# Redesigning a Minibinder Against a Winged Helix-Turn-Helix Domain

Our target was a winged helix-turn-helix domain-containing protein from *Burkholderia*, a member of a fold family best known for binding DNA. Our binder was a 91-residue helical minibinder.

Target sequence: MIQIGTLSVDFEQRDIRRQGASLRIGARALDILEVLHRASGSVVSKDDIMDAVWPGLIVEENRLQVHVATLRKALGTSRDLIKTVPGRGYLLVACASPGHRLDQ

Starting binder sequence: SEFSSFLSYLFSEEEIRMFREMYEELKDKDDETIMEIVKGMKPDLEFLEDFAIYLGFRILDLEERGENPENYNRVIRIVWKVYDEELAKNQ

This is the structural model for those sequences.
């Protein structure tokens, strides 16, 4: 599990949680989050995201926008970690993931 | 469907009802009128995203069921156009 804002994410197990509760936001939203996470804060173009998430398919950009908005909704107060860079694409702010503190 | 489940997870029943009513009001209008109505609400970016999430999952649900989503597609494209214009203003 890694921490992305308010979310705990395990990309290998396809597990995403907020405050211990499993979130069901769809496989494509999780795929997009992984693409942005792997880019380590660099902007990923809309075309590159769509090629990675929907390989070999023709998909309208509004589909990508919906899943990005869904990720922002799931992030809640941390929604600004996903940045839209107009004319370029999206980025996820790179941050350390300390995990949950066990001594609380 | 799975997409209806996602909407219920993301939004309260009251929010879903509001978005459904907004869509029903807009779907029968021409594109220019839809644009004017949405802009006239002076919505923030988060509201536009939330409405677009609702519309987007409705599109996916209709597509999965083999039904024609074109009215939803028309409205969501306008919502995203307003969103993009508002985003550019906040640069």
């Amino acid at each position: 599990m890694i921490q992305i804002g308010t979310l705990s994410v395990d990309f290998e197990q396809r597990d995403i949680r907020r405050q211990g509760a499993s979130l069901r936001i769809g496989a494509r939203a999780l795929d997009i989050l992984e693409v942005l996470h792997r880019a380590s804060g660099s902007v990923v173009s809309k075309d590159d995201i769509m090629d990675a998430v929907w390989p070999g398919l023709i998909v309208e950009e509004n589909r990508l926008q919906v899943h990005v908005a869904t990720l922002r909704k799931a992030l809640g107060t941390s929604r600004d970690l996903i940045k839209t860079v107009p004319g370029r694409g999206y980025l996820l702010v790179a941050c350390a993931s300390p995990g949950h503190r066990l001594d609380q | 469907s799975e997409f209806s489940s996602f909407l219920s997870y993301l939004f309260s029943e009251e929010e879903i009802r509001m978005f459904r009513e907004m869509y029903e009001e807009l779907k029968d209008k021409d594109d220019e009128t839809i644009m004017e109505i949405v802009k006239g609400m002076k919505p923030d970016l988060e509201f536009l995203e939330d409405f677009a999430i609702y519309l987007g999952f409705r599109i996916l649900d209709l597509e999965e069921r083999g039904e024609n989503p074109e009215n939803y597609n028309r409205v969501i494209r306008i919502v995203w156009k307003v969103y993009d214009e508002e985003l550019a203003k906040n640069q």

Every structure here was modelled, and every binding outcome was calculated from predicted interface scores; nothing was measured in a laboratory.

The site was rich in positive charge. On the target, R63, R72, K73 and R79 surrounded smaller or apolar residues such as V66, A69 and T70, and a loop from L23 to G26 formed one edge. In the starting model, the binder's helix 1 met that loop through F6 and Y9. Its helix 4 set E46, E49, D50 and E63 against the basic residues, with I53 among them. Its helix 5 laid W80 over target N62, Q65 and V66, and L87 reached T84 and P86.

Each mutant was built on the incumbent, the best design so far, and replaced it only by scoring above it.

## I76N/D84M

Both substitutions were in the binder's helix 5. I76 lightly touched target N62 and V66, and D84 lightly touched Q65.

Predicted binding was far weaker, so the starting design remained the incumbent. N76 did form a hydrogen bond with N62, and the neighboring N73 bonded to E60 and N62. M84 made no more of Q65 than D84 had. Polar asparagine was probably a poorer partner for V66, and the new hydrogen bonds did not make up the difference.

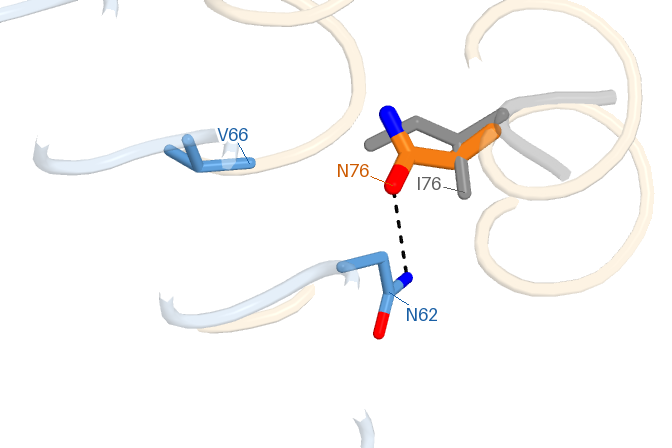
Close-up of I76N beside target residues N62 and V66, with the old side chain in gray, the new one in orange and the target in blue. Dashes in these pictures mark polar contacts in a single prediction; the text goes by what most predictions agree on, which may be fewer bonds.

## F11V/E49K/I76V

F11 packed against target K73. E49, on helix 4, touched A69 and formed salt bridges with R72 and R79. I76 had its light contacts with N62 and V66.

This mutant scored far below the incumbent, which stayed. The model gave no reliable placement, so no new contacts could be read. One likely contributor was E49K, which put a positive charge where the target already had two arginines.

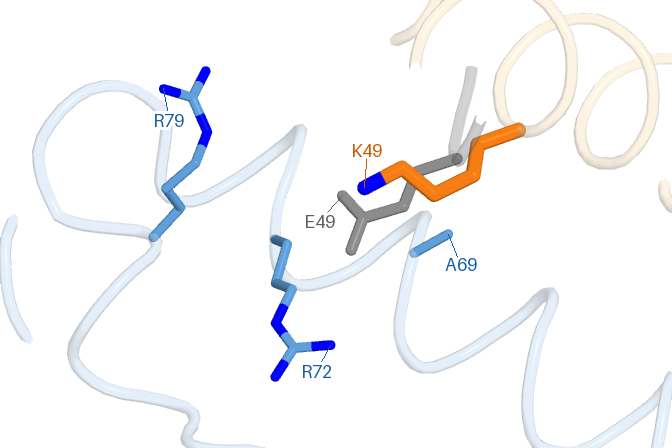
Close-up of E49K near target residues A69, R72 and R79.

## F6W/E49F

F6 packed on R24 and G26 in the target's loop, while E49 held its salt bridges to R72 and R79.

The pair was predicted to weaken binding severely, and the incumbent was kept. Again the complex could not be placed with confidence. Phenylalanine carries no charge, so losing the partner of two arginines may explain part of the drop; the share due to F6W is unknown.

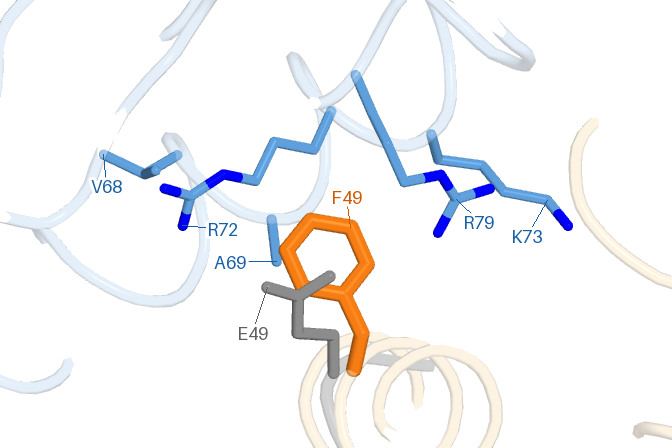
Close-up of E49F near target residues V68, A69, R72, K73 and R79.

## F6S/E46A/R77L

F6 packed on R24 and G26, E46 formed a salt bridge with R79, and R77 lightly touched E60 and N62.

Predicted binding was weaker, though not drastically so, and the incumbent held. S6 made a hydrogen bond to the backbone of R24, A46 had no lasting contact, and L77 only brushed N62. Y9 and L10 picked up packing on R24 and T70. The likely cost was the loss of apolar surface at position 6, of charge at position 46, or of both.

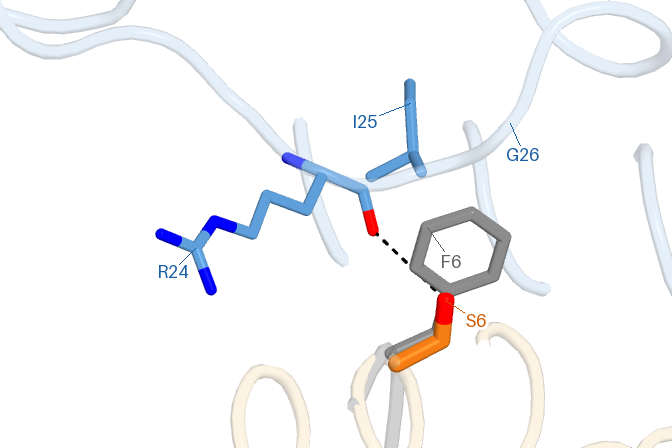
Close-up of F6S near target residues R24, I25 and G26.

## F11Y/E49Q/L60Q

F11 packed on K73, E49 paired with R72 and R79, and L60 packed on R63.

The result was far below the incumbent, which stayed in place. Y11 still packed on K73 and Q49 still packed on A69, but Q60 only grazed H67. The salt bridges from position 49 were gone, and E46 lost its contact with R79 as well. Glutamine is close to glutamate in size but neutral, which suggests that charge mattered here more than shape.

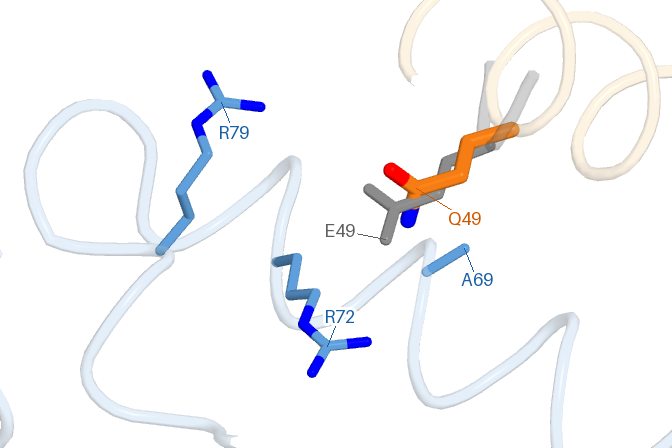
Close-up of E49Q near target residues A69, R72 and R79.

## F6D/L87N/Q91V

F6 packed on R24 and G26. At the other end of the interface, L87 packed on T84 and P86, and Q91 on P86.

Binding was predicted to be much weaker, leaving the incumbent unchanged. D6 gained a salt bridge with R24, yet N87 and V91 kept no stable contact with the target. The likely reason is lost apolar packing, which one new charge pair did not offset.

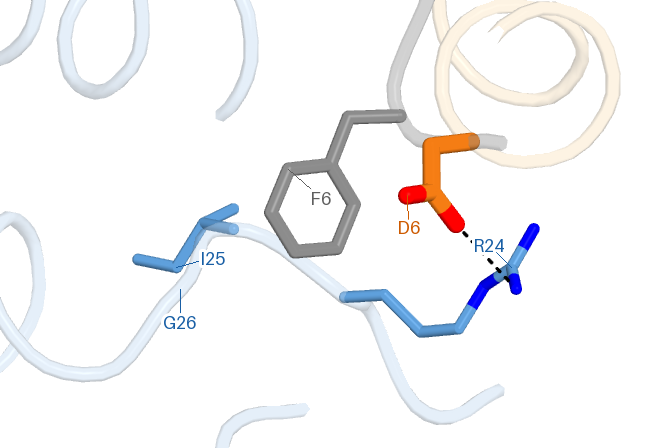
Close-up of F6D near target residues R24, I25 and G26.

## S4L/Y9S

S4 had no steady contact with the target. Y9, also on helix 1, packed on L23.

This mutant scored above the incumbent and replaced it. S9 formed a hydrogen bond to the backbone of R24, and L10 began packing on I25, while W80 gave up N62. L4 still made no steady contact, so its contribution is unclear. A small polar side chain at position 9 may simply suit this polar stretch of loop better than a bulky ring.

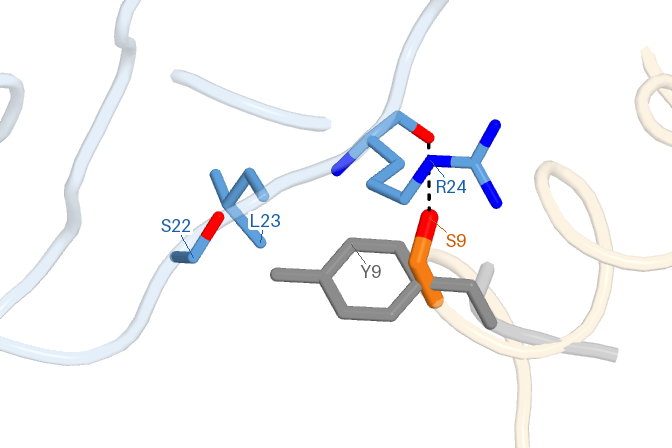
Close-up of Y9S near target residues S22, L23 and R24.

## E2I/I53T

E2 lightly touched R24. I53, in the middle of helix 4, packed on A69, T70 and K73.

Predicted binding fell sharply, and the S4L/Y9S design remained the incumbent. T53 kept only T70, and I2 lost its touch on R24. New salt bridges, E15 to K73 and D50 to R79, did not rescue the score. Threonine is smaller and more polar than isoleucine, so it probably filled this apolar spot poorly.

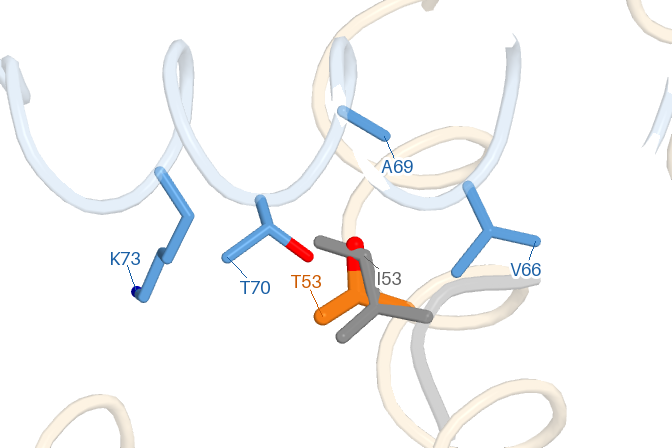
Close-up of I53T near target residues V66, A69, T70 and K73.

## E2S/E46S/D84N

E2 lightly touched R24, E46 formed its salt bridge with R79, and D84 lightly touched Q65.

The mutant scored below the incumbent, which was retained. S2 and N84 kept the same faint contacts, but S46 had no steady one, and the bridge from E49 to R72 disappeared too. Serine has no charge to offer R79, a plausible cause of the weakening.

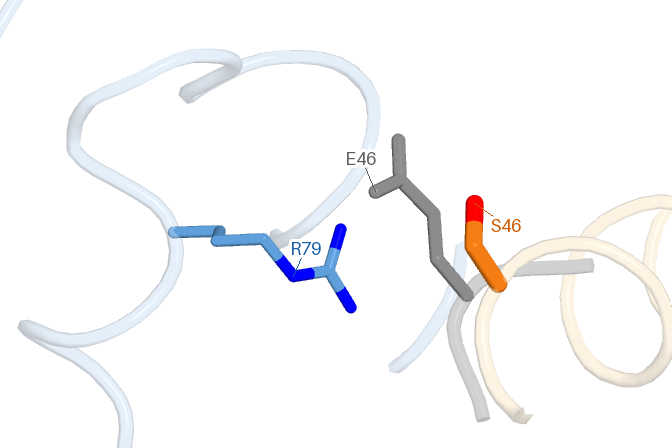
Close-up of E46S near target residue R79.

## F6W/E49I

In the incumbent, F6 packed on R24, I25 and G26, and E49 bridged R72 and R79.

The pair was predicted to weaken binding greatly, so nothing was carried forward. No dependable pose emerged, and the contacts cannot explain the fall. Isoleucine, like the other neutral replacements, would leave both arginines without their partner.

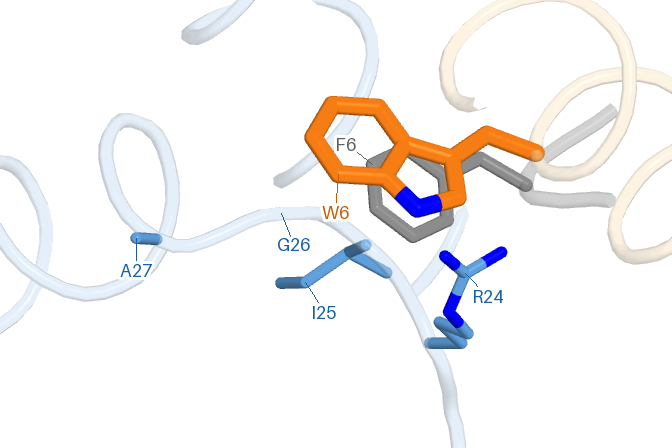
Close-up of F6W near target residues R24, I25, G26 and A27.

## F6L/E15D

F6 packed on R24, I25 and G26, and E15 on helix 2 lightly touched K73.

Predicted binding was essentially level, and the incumbent stayed. L6 packed on the same three residues, while D15 lost its touch on K73 and L10 dropped its packing on I25 and K73. Leucine is apolar too, which hints that position 6 needs a greasy side chain more than an aromatic ring.

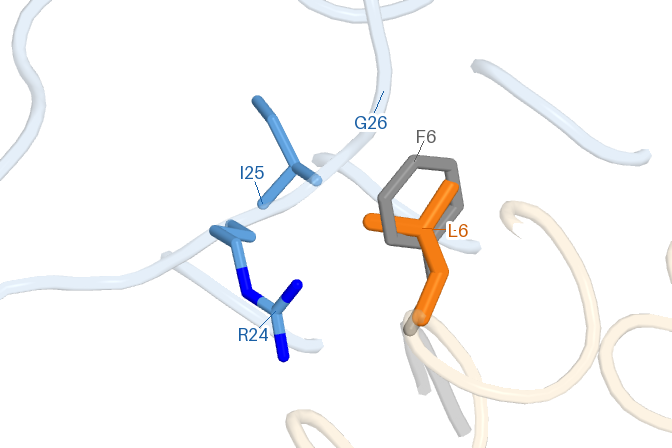
Close-up of F6L near target residues R24, I25 and G26.

## E2P/G56P

E2 lightly touched R24, and G56, within helix 4, lightly touched V66.

The score dropped far below the incumbent's, and the design was not adopted. The model offered no credible arrangement to inspect. Proline fits badly inside a helix, so G56P may have disturbed the segment that carries much of the interface.

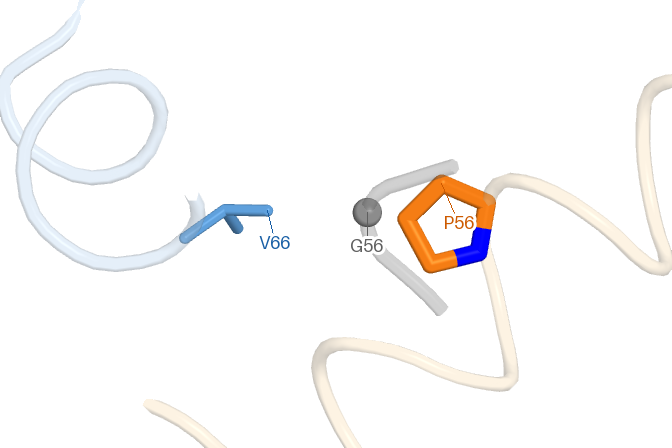
Close-up of G56P near target residue V66.

## S5V/S9A/I53T

S5 lightly touched R24, S9 held its hydrogen bond to the backbone of R24, and I53 packed on A69, T70 and K73.

Predicted binding was far weaker, and the incumbent survived. V5 changed little. A9 only skimmed R18, L23 and R24, and T53 only skimmed V66, A69 and T70. Alanine's side chain cannot hydrogen bond, and threonine again covered less apolar surface; either loss could have contributed.

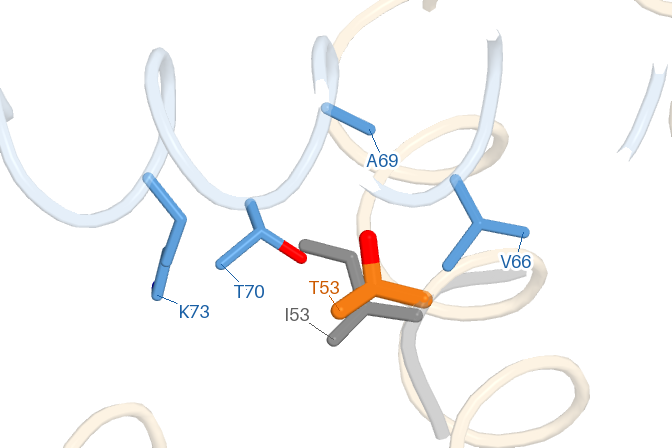
Close-up of I53T near target residues V66, A69, T70 and K73.

## E46G/Y83F

E46 formed its salt bridge with R79, and Y83 on helix 5 lightly touched R72.

This mutant scored below the incumbent, which stayed. Neither G46 nor F83 held a steady contact. Glycine has no side chain with which to answer R79's charge, probably part of the cost.

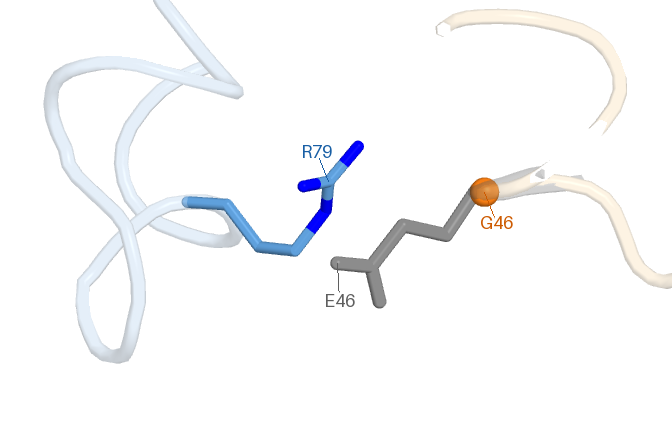
Close-up of E46G near target residue R79.

## F6I/S9E

F6 packed on R24, I25 and G26, and S9 made its hydrogen bond to the backbone of R24.

Predicted binding was stronger, and this design became the incumbent. I6 kept R24 and I25 but released G26. E9 kept the hydrogen bond and also packed on R24, while F57 now packed on V66. A longer, negatively charged side chain plausibly suits the neighborhood of a positive R24, though the two substitutions were not separated.

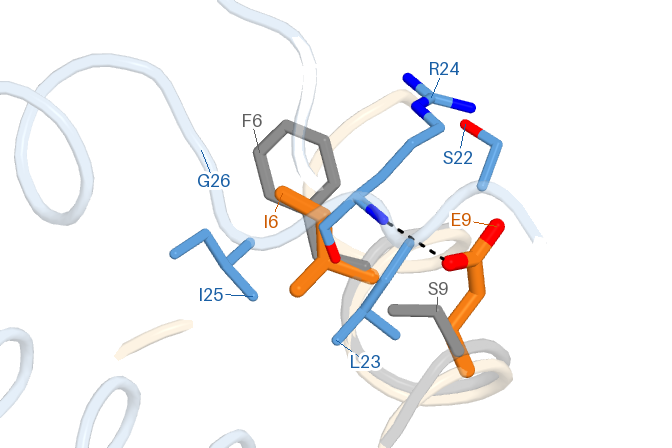
Close-up of F6I and S9E near target residues S22, L23, R24, I25 and G26.

## E70S/N73Q

Both positions were on helix 5, and neither had a steady contact with the target.

The score barely moved, and the incumbent stayed. S70 and Q73 made no steady contacts either, which fits positions that lie off the interface.

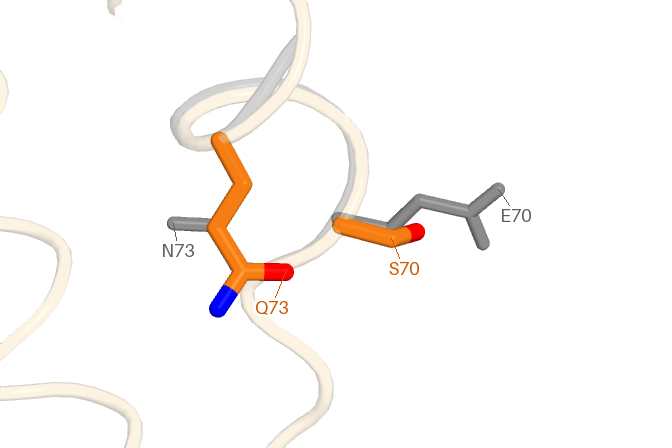
Close-up of E70S and N73Q, with no target residue close enough to be drawn.

## E9D/L60M/R77S

E9 bonded to the backbone of R24 and packed on that residue, L60 packed on R63, and R77 formed a salt bridge with E60.

Predicted binding was about equal, so the incumbent was kept. D9 preserved its contacts and added a salt bridge with R24. M60 spread over R63, V66 and H67, but S77 lost the bridge to E60. Gains and losses may have canceled out.

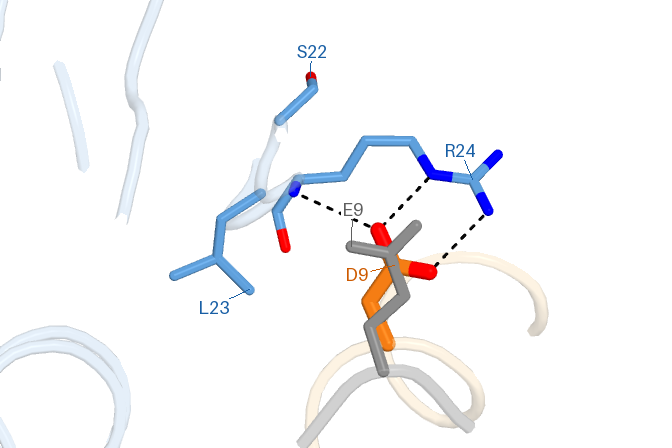
Close-up of E9D near target residues S22, L23 and R24.

## A52M/F57H/W80F

A52 lightly touched V66, F57 packed on V66 and T70, and W80 packed on N62, Q65 and V66.

The triple mutant scored above the incumbent and took its place. M52 packed on Q65, H57 kept T70, and F80 covered E61, N62 and Q65. Y83 now packed on Q65 and hydrogen bonded to it. Methionine's greater length probably helped it reach Q65, but the gain cannot be assigned to any one substitution.

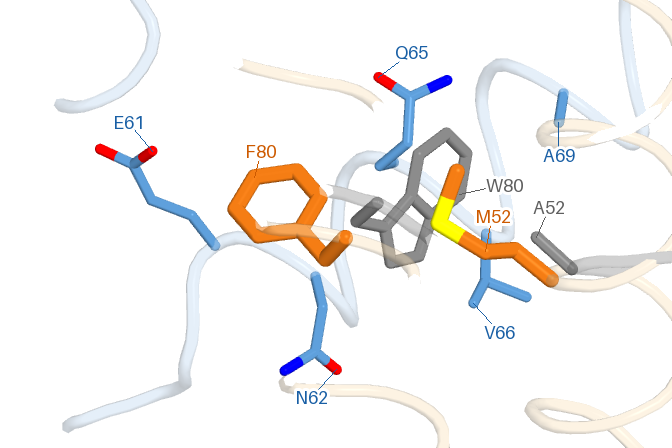
Close-up of W80F and A52M near target residues E61, N62, Q65, V66 and A69.

## E49Y/Q91F

E49 packed on A69 and bridged R72 and R79, and Q91 lightly touched P86.

Predicted binding was far weaker, and the incumbent remained. Y49 packed on A69 and R72, and F91 touched P86 as faintly as before. Packing was also lost from E9 to L23, E46 to R79 and D50 to K73. Tyrosine offered bulk but no negative charge for the arginines.

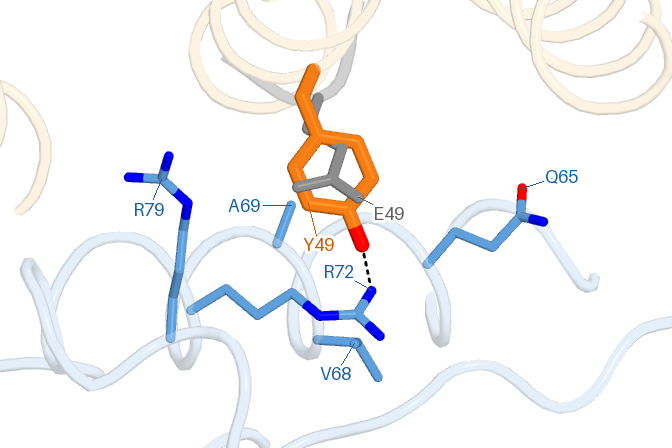
Close-up of E49Y near target residues Q65, V68, A69, R72 and R79.

## The final design

The overall best was the A52M/F57H/W80F mutant, which also carried S4L, F6I and Y9E relative to the start. It scored far above the starting design, with a confidently modelled interface.

Final binder sequence: SEFLSILSELFSEEEIRMFREMYEELKDKDDETIMEIVKGMKPDLEFLEDFMIYLGHRILDLEERGENPENYNRVIRIVFKVYDEELAKNQ

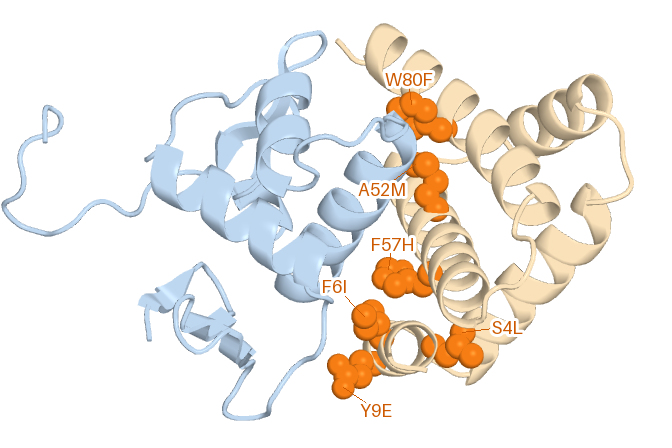
The whole final complex, with the target in pale blue, the binder in pale orange and the side chains that differ from the start as orange spheres.

## What this target wants from a binder

The predictions favor a negatively charged helix 4 facing the target's basic patch. Glutamate at 49, opposite R72 and R79, is the clearest case: lysine, phenylalanine, glutamine, isoleucine and tyrosine all appeared in much weaker mutants, though always with other substitutions. Glutamate at 46, opposite R79, follows the same pattern more mildly, with alanine, serine and glycine all in weaker designs. D50 and E63 paired with K73 and R63 but were never varied.

Between those charges, position 53 seems to want an apolar side chain of isoleucine's size against A69, T70 and K73; both mutants with threonine there fell far.

Along the L23 to G26 loop, position 6 favors a mid-sized apolar residue. Isoleucine was part of an improvement and leucine held level, while serine and aspartate came with losses. Tryptophan did too, but only alongside changes at E49. Position 9 favors a polar side chain that can bond to the backbone of R24: serine and glutamate arrived with gains, and aspartate held level.

On helix 5, phenylalanine at 80 worked over E61, N62 and Q65, alongside methionine at 52.

The predictions advise against neutralizing or reversing the charge at 49, shrinking I53, or placing proline within helix 4, though that last warning rests on a single double mutant. They also caution against counting on a new salt bridge or hydrogen bond to repay lost packing.